Student: What is the target?

Tutor: A DUF4262 domain-containing protein from Micrococcaceae, or possibly one domain of it. The site combines a helical face with aromatic-rich strands and loops.

Student: The binder is an antibody Fv, numbered sequentially along each chain.

Target: MCTICAPDSPQAQLNRDISQDIKNDGCSVMLYQNPDETTRFGHTIGLSAKGHPELMIWEEDTTFVVKMLRNLAHGIVHHGQRFERDDITYWFGFALTFEEIVNVEEIAPIAMCRYGEGTRVLMVVPAEEQDGGYLELEDEDEPYDRRGR

Starting design: VH: DVQLQESGPSLVKPSQTLSLTCSVTGDSITYGAWSWIRKFPGNRLEYMGYVAYEDMTLYNPSLKSRISITRDTSKNQYYLDLNSVTTEDTATYYCANGNFEYWGQGTLVTVSA VL: DIVLTQSPATLSVTPGNSVSLSCRASQSVSIFLHWYQQKSHESPRLLIKAASTRESGIPSRFSGSGSGTDFTLSINSVETEDFGMYFCQQAASRNPTFGGGTKLEIK

How do they meet?

Tutor: The heavy chain reaches the target's helix around Lys67 to His74, the light chain reaches Ala95 and Glu128, and both meet the stretch from Tyr90 to Gly93. All structures and outcomes here are computed, not measured.

Student: True or false: heavy T30D changes predicted binding very little.

Tutor: False; it improves. In CDR-H1, Thr30 only grazes the target's His74 and His79, whereas Asp30 packs against and hydrogen-bonds to both. A carboxylate is a good acceptor for histidines, which probably explains the gain. This becomes the best design so far.

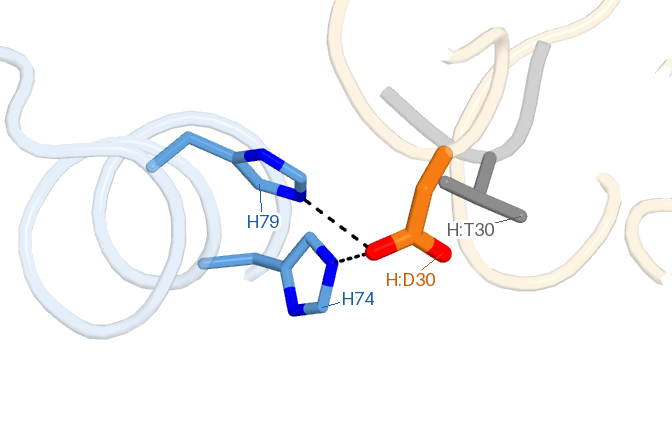
Heavy T30D by the target's His74 and His79; close-ups show old side chains gray, new ones orange and target residues blue. Each close-up shows one of several predicted models, with close polar atoms joined by dashes; a bond that most other predictions lack is treated as absent in the text.

Student: With heavy Y31K and Y53F, is the mutant predicted to hold on as well?

Tutor: Yes, about as well, and it is not kept. Lys31 gives up the tyrosine's packing on the target's Gly75 and Gln81, but retains His79 and reaches Trp91. Phe53 in CDR-H2 preserves the contacts with Asn71 and His74, so that hydroxyl seems dispensable.

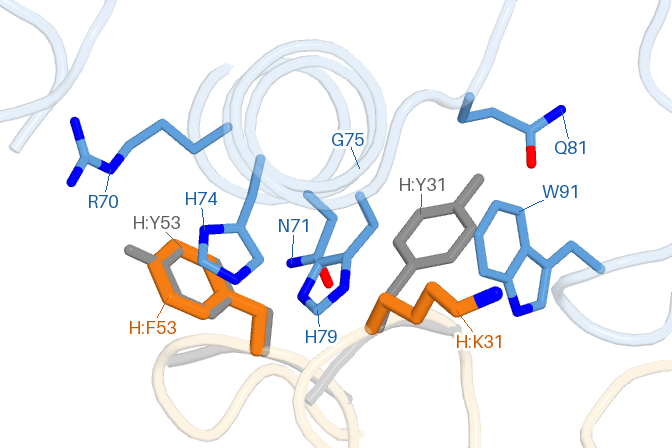
Heavy Y31K and Y53F by the target's Asn71, His74, His79 and Trp91.

Student: Is the light S28A and F32Q mutant a stronger or weaker binder?

Tutor: Much weaker, as modelled. In CDR-L1, Ser28 hardly touches the target, but Phe32 covers its Ile88, Tyr90, Ala95, Ala127 and Glu128. Gln32 keeps only Ala95, adding a hydrogen bond to its backbone. Lost hydrophobic cover is the likely cause, though the mutations are not separated.

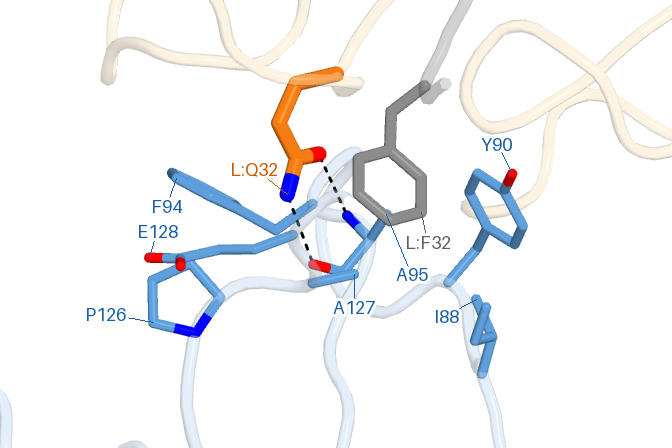
Light F32Q by the target's Ile88, Tyr90, Ala95 and Ala127.

Student: If I introduce light F32I, does predicted binding go down?

Tutor: No, it holds steady. Ile32 loses the target's Ile88 and Glu128 but still packs on Tyr90, Ala95 and Ala127, suggesting that a nonpolar side chain suffices without a ring. Phe32 stays.

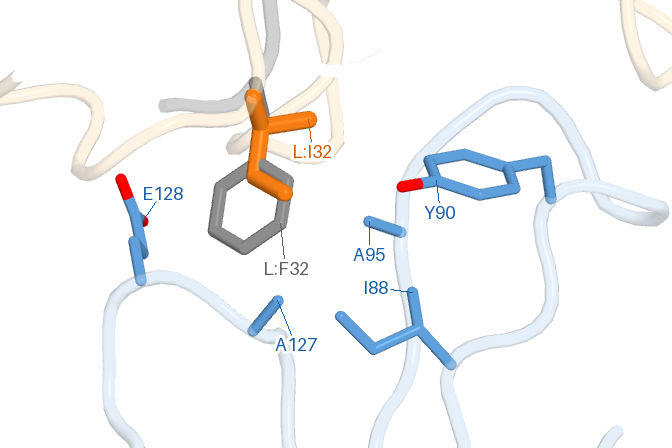
Light F32I by the target's Tyr90, Ala95 and Ala127.

Student: How does light A50W with R94I rank against the best design so far?

Tutor: Far below it in predicted binding. Ala50 in CDR-L2 sits at the edge of the target's Tyr90, while Arg94 in CDR-L3 forms a salt bridge with Glu59 and packs on Phe64 and Phe94. The mutant cannot be placed reliably, so crowding by tryptophan and loss of the charge pair are only possibilities.

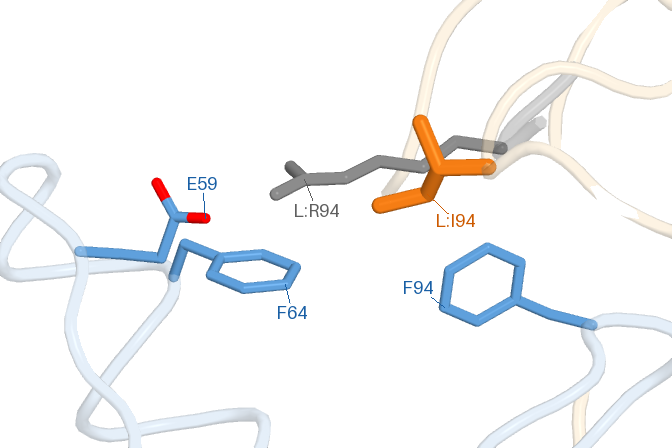
Light R94I by the target's Glu59, Phe64 and Phe94.

Student: Is heavy L58G with light S93Q expected to enhance or reduce affinity?

Tutor: It is expected to enhance it, and both mutations carry forward. Heavy position 58 makes no lasting contact either way, and light 93 merely brushes the target's Phe94, so direct contacts do not explain it. Elsewhere, heavy Ala33 gains packing on Trp91, and heavy Gly98 and Phe100 gain a backbone hydrogen bond and packing, respectively, with Phe92. The loops may settle better, but neither mutation can be credited alone.

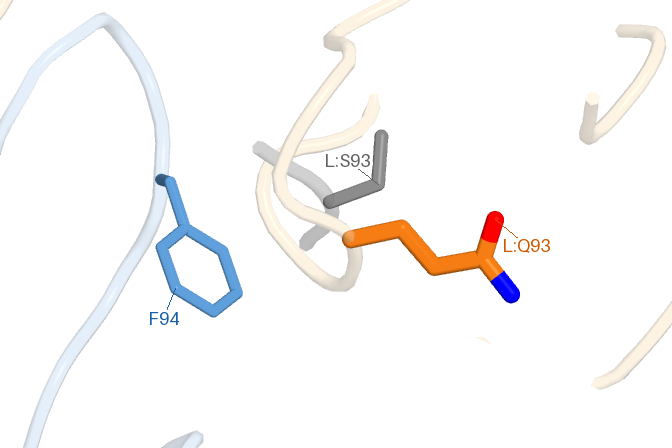
Light S93Q by the target's Phe94.

Student: True or false: heavy N99R with light R94Y changes predicted binding very little.

Tutor: False; it deteriorates. Arg99 in CDR-H3 keeps the asparagine's packing on the target's Tyr90 and adds a hydrogen bond to Thr89. Tyr94 keeps Phe92 and Phe94 and reaches Gln130 and Tyr134, but loses Phe64 and the Glu59 salt bridge, a plausible cost.

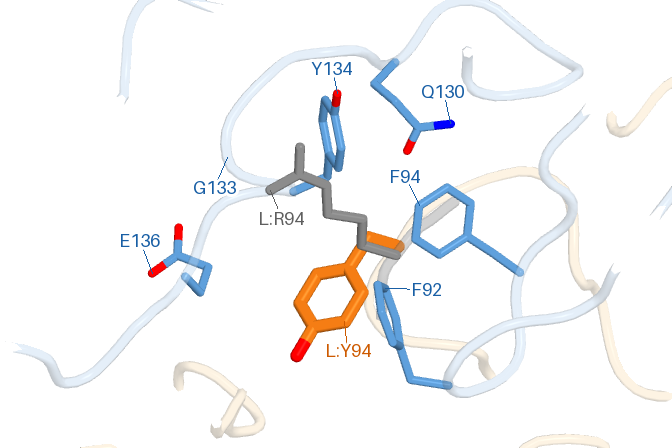
Light R94Y by the target's Phe92, Phe94, Gln130 and Tyr134, with the old binder laid onto the new pose.

Student: Is the heavy G98W mutant predicted to hold on as well?

Tutor: No, less well. Gly98 in CDR-H3 hydrogen-bonds backbone to backbone with the target's Phe92 and Gly93. Trp98 packs on Tyr90 but loses those bonds, probably because its bulk keeps the backbones apart.

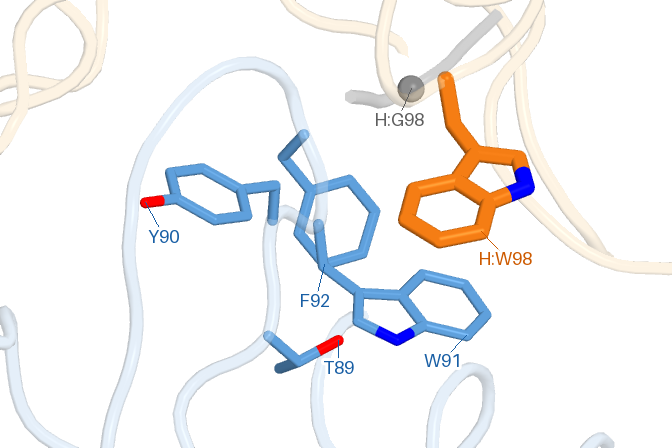
Heavy G98W by the target's Tyr90, Trp91 and Phe92.

Student: Is the light A92Y and R94L mutant stronger or weaker?

Tutor: Weaker, by prediction. Tyr92 extends the alanine's contact with the target's Glu128, hydrogen-bonding to its backbone and packing on Ala127. Leu94 retains Phe92 and Phe94 but loses Glu59 and Phe64. Suspicion again falls on removing Arg94, although it never changes alone.

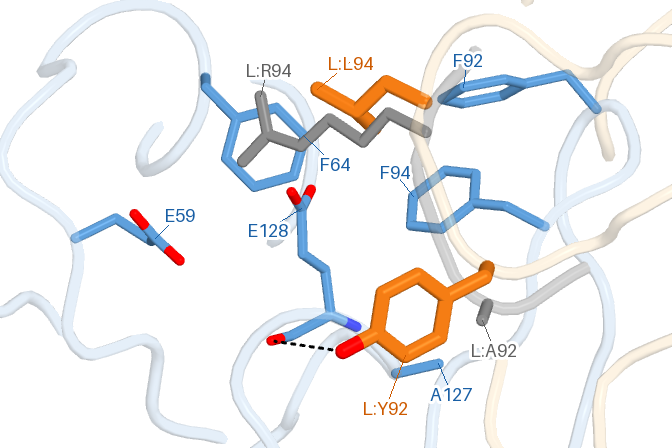
Light R94L and A92Y by the target's Glu59, Phe64, Phe94 and Glu128.

Student: If I introduce light P96H, does predicted binding go down?

Tutor: Yes, it drops. Pro96 in CDR-L3 rests on the target's Gly93. His96 keeps that, adds Phe94 and hydrogen-bonds to the Phe92 backbone, but heavy Gly98 and Phe100 lose their hold on Phe92. The larger ring seems to gain contacts at its neighbours' expense.

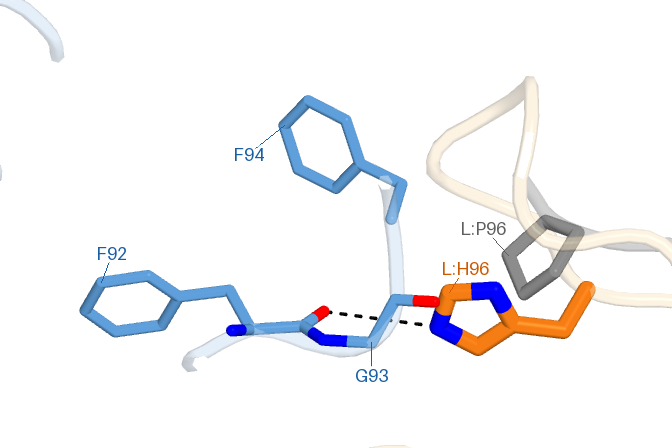
Light P96H by the target's Phe92, Gly93 and Phe94.

Student: Where does light K49V rank?

Tutor: Below the best design so far in predicted binding. This framework position packs on the target's Tyr90 with either residue, so the contacts leave the drop unexplained. Lysine's length or positive charge may suit the aromatic ring better.

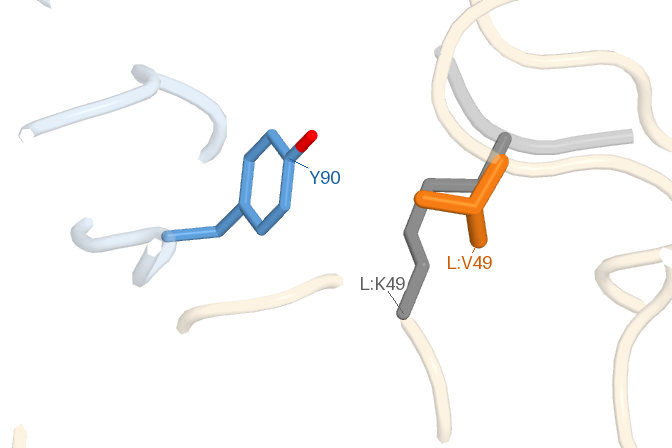
Light K49V by the target's Tyr90.

Student: Is heavy Y50F expected to enhance or reduce affinity?

Tutor: Neither is expected, so Tyr50 stays. Phe50 in CDR-H2 still packs on the target's Phe92 and adds Leu135 and Leu137, while heavy Met56 exchanges Phe64 and Met68 for Leu137. Gains and losses appear to cancel.

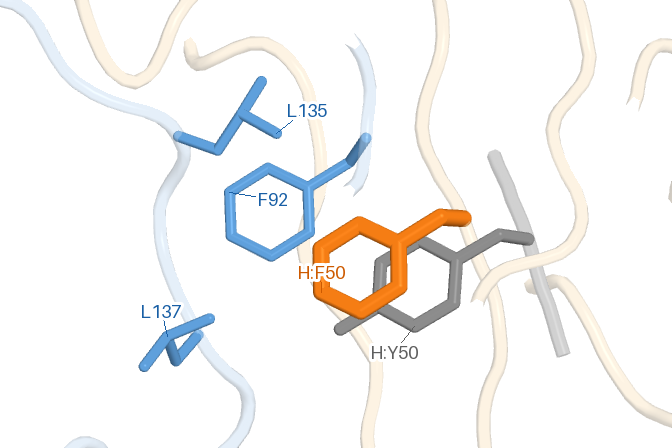
Heavy Y50F by the target's Phe92, Leu135 and Leu137.

Student: True or false: heavy G98D changes predicted binding very little.

Tutor: True, and Gly98 remains. Unlike tryptophan, aspartate preserves the backbone bonds to the target's Phe92 and Gly93, and it also packs on Trp91. The pairing seems to matter more than glycine itself.

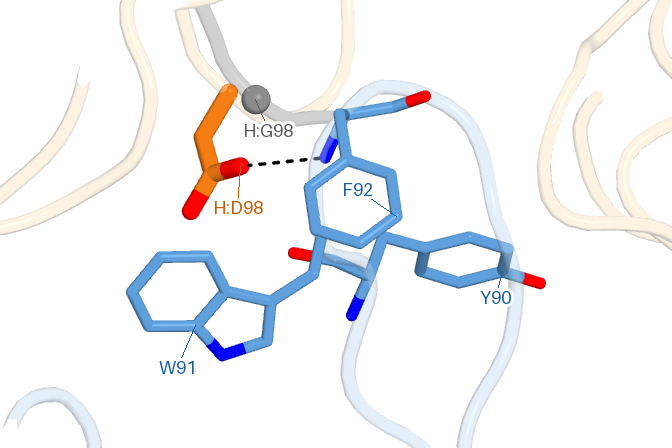
Heavy G98D by the target's Tyr90, Trp91 and Phe92.

Student: With heavy N99D and light Q93S, is the mutant predicted to hold on as well?

Tutor: Yes, just as well, with neither carried forward. Asp99 packs on the target's Tyr90 like the similarly shaped asparagine, and Ser93 skims Phe94 as glutamine does. This hints that Gln93 contributes little to the earlier gain, though Asp99 could mask a loss.

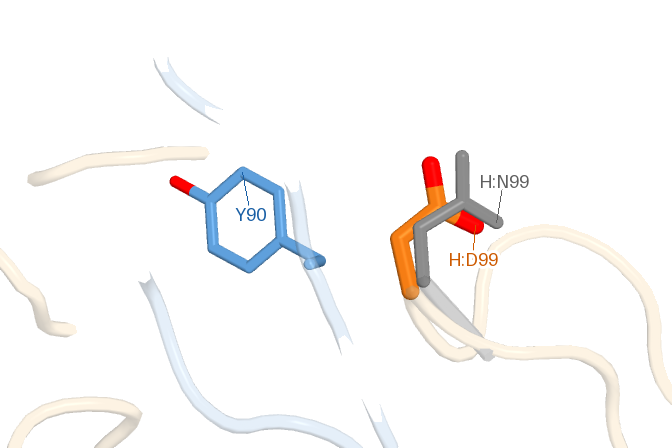
Heavy N99D by the target's Tyr90.

Student: Is the heavy Y31M and Y50I mutant stronger or weaker?

Tutor: It is predicted to be far weaker. Met31 loses the tyrosine's packing on the target's Gly75, His79, Gln81 and Trp91, and Ile50 scarcely reaches Phe92. The binder shifts, and heavy Gly98 loses its bond to Phe92. Since the Lys31 mutant is tolerated, losing the ring at 50 may be the problem, or losing both rings together.

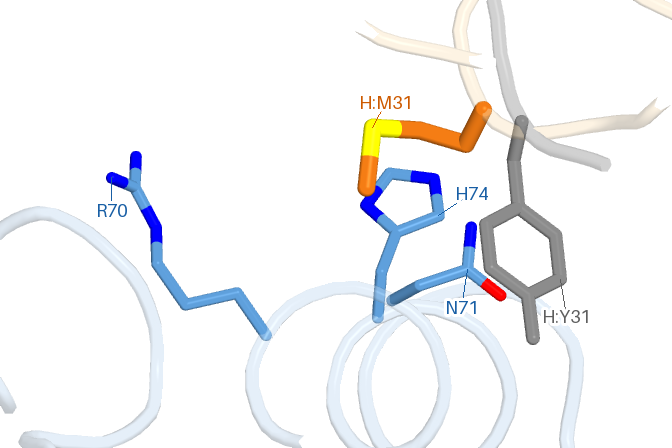
Heavy Y31M by the target's Arg70, Asn71 and His74, with the old binder laid onto the new pose.

Student: If I introduce light K49R, does predicted binding go down?

Tutor: No, it is about level, and Lys49 stays. Arginine also packs on the target's Tyr90. Set beside valine, this suggests a preference for a long, positive side chain.

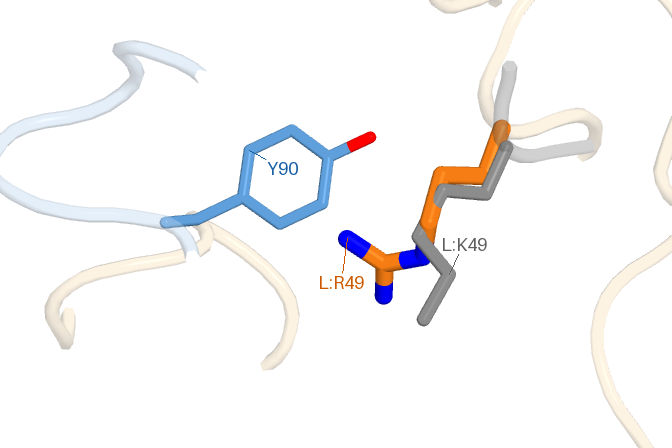
Light K49R by the target's Tyr90.

Student: How does light F32L rank?

Tutor: Level with the best design so far in predicted binding, so it is not adopted. Leu32 loses the target's Ile88 but keeps Ala95, Ala127 and Glu128. As with isoleucine, nonpolar cover seems enough.

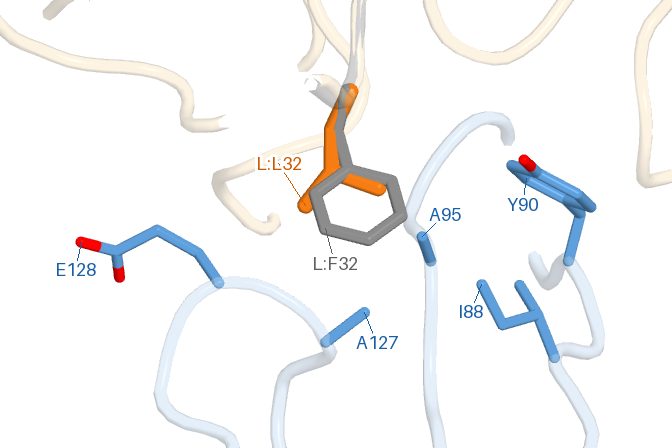
Light F32L by the target's Ile88, Ala95, Ala127 and Glu128.

Student: Which design is best overall?

Tutor: The one carrying heavy T30D, heavy L58G and light S93Q. It is predicted to bind far better than the start, with a confidently modelled interface.

Final design: VH: DVQLQESGPSLVKPSQTLSLTCSVTGDSIDYGAWSWIRKFPGNRLEYMGYVAYEDMTGYNPSLKSRISITRDTSKNQYYLDLNSVTTEDTATYYCANGNFEYWGQGTLVTVSA VL: DIVLTQSPATLSVTPGNSVSLSCRASQSVSIFLHWYQQKSHESPRLLIKAASTRESGIPSRFSGSGSGTDFTLSINSVETEDFGMYFCQQAAQRNPTFGGGTKLEIK

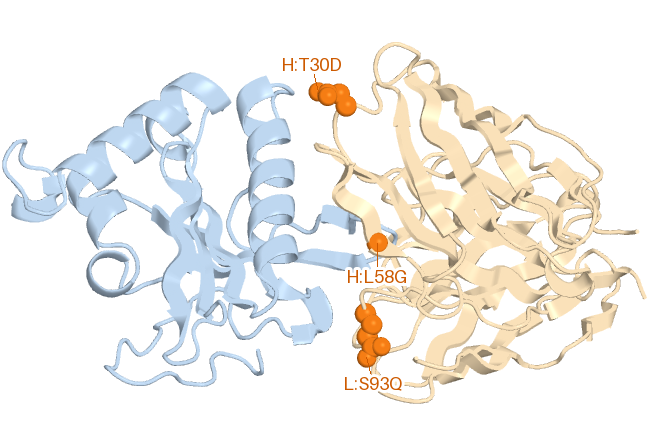
The final complex, target pale blue and binder pale orange, with side chains changed by heavy T30D, heavy L58G and light S93Q as orange spheres.

Student: So what does this target want from a binder?

Tutor: The predictions favor aspartate at heavy 30 for the target's His74 and His79, and a small residue at heavy 98 that preserves backbone pairing with Phe92 and Gly93. They favor keeping the compact proline at light 96, a long, positive side chain at light 49 against Tyr90, and a hydrophobic one at light 32 over Ala95 and Ala127.

Less certainly, because the evidence involves paired mutations, they favor arginine at light 94 for Glu59, an aromatic ring at heavy 50 for Phe92, and heavy Gly58 together with light Gln93. They argue against polar replacement of light Phe32, stripping both rings from heavy 31 and 50, and bulk that wins new contacts while breaking the backbone pairing.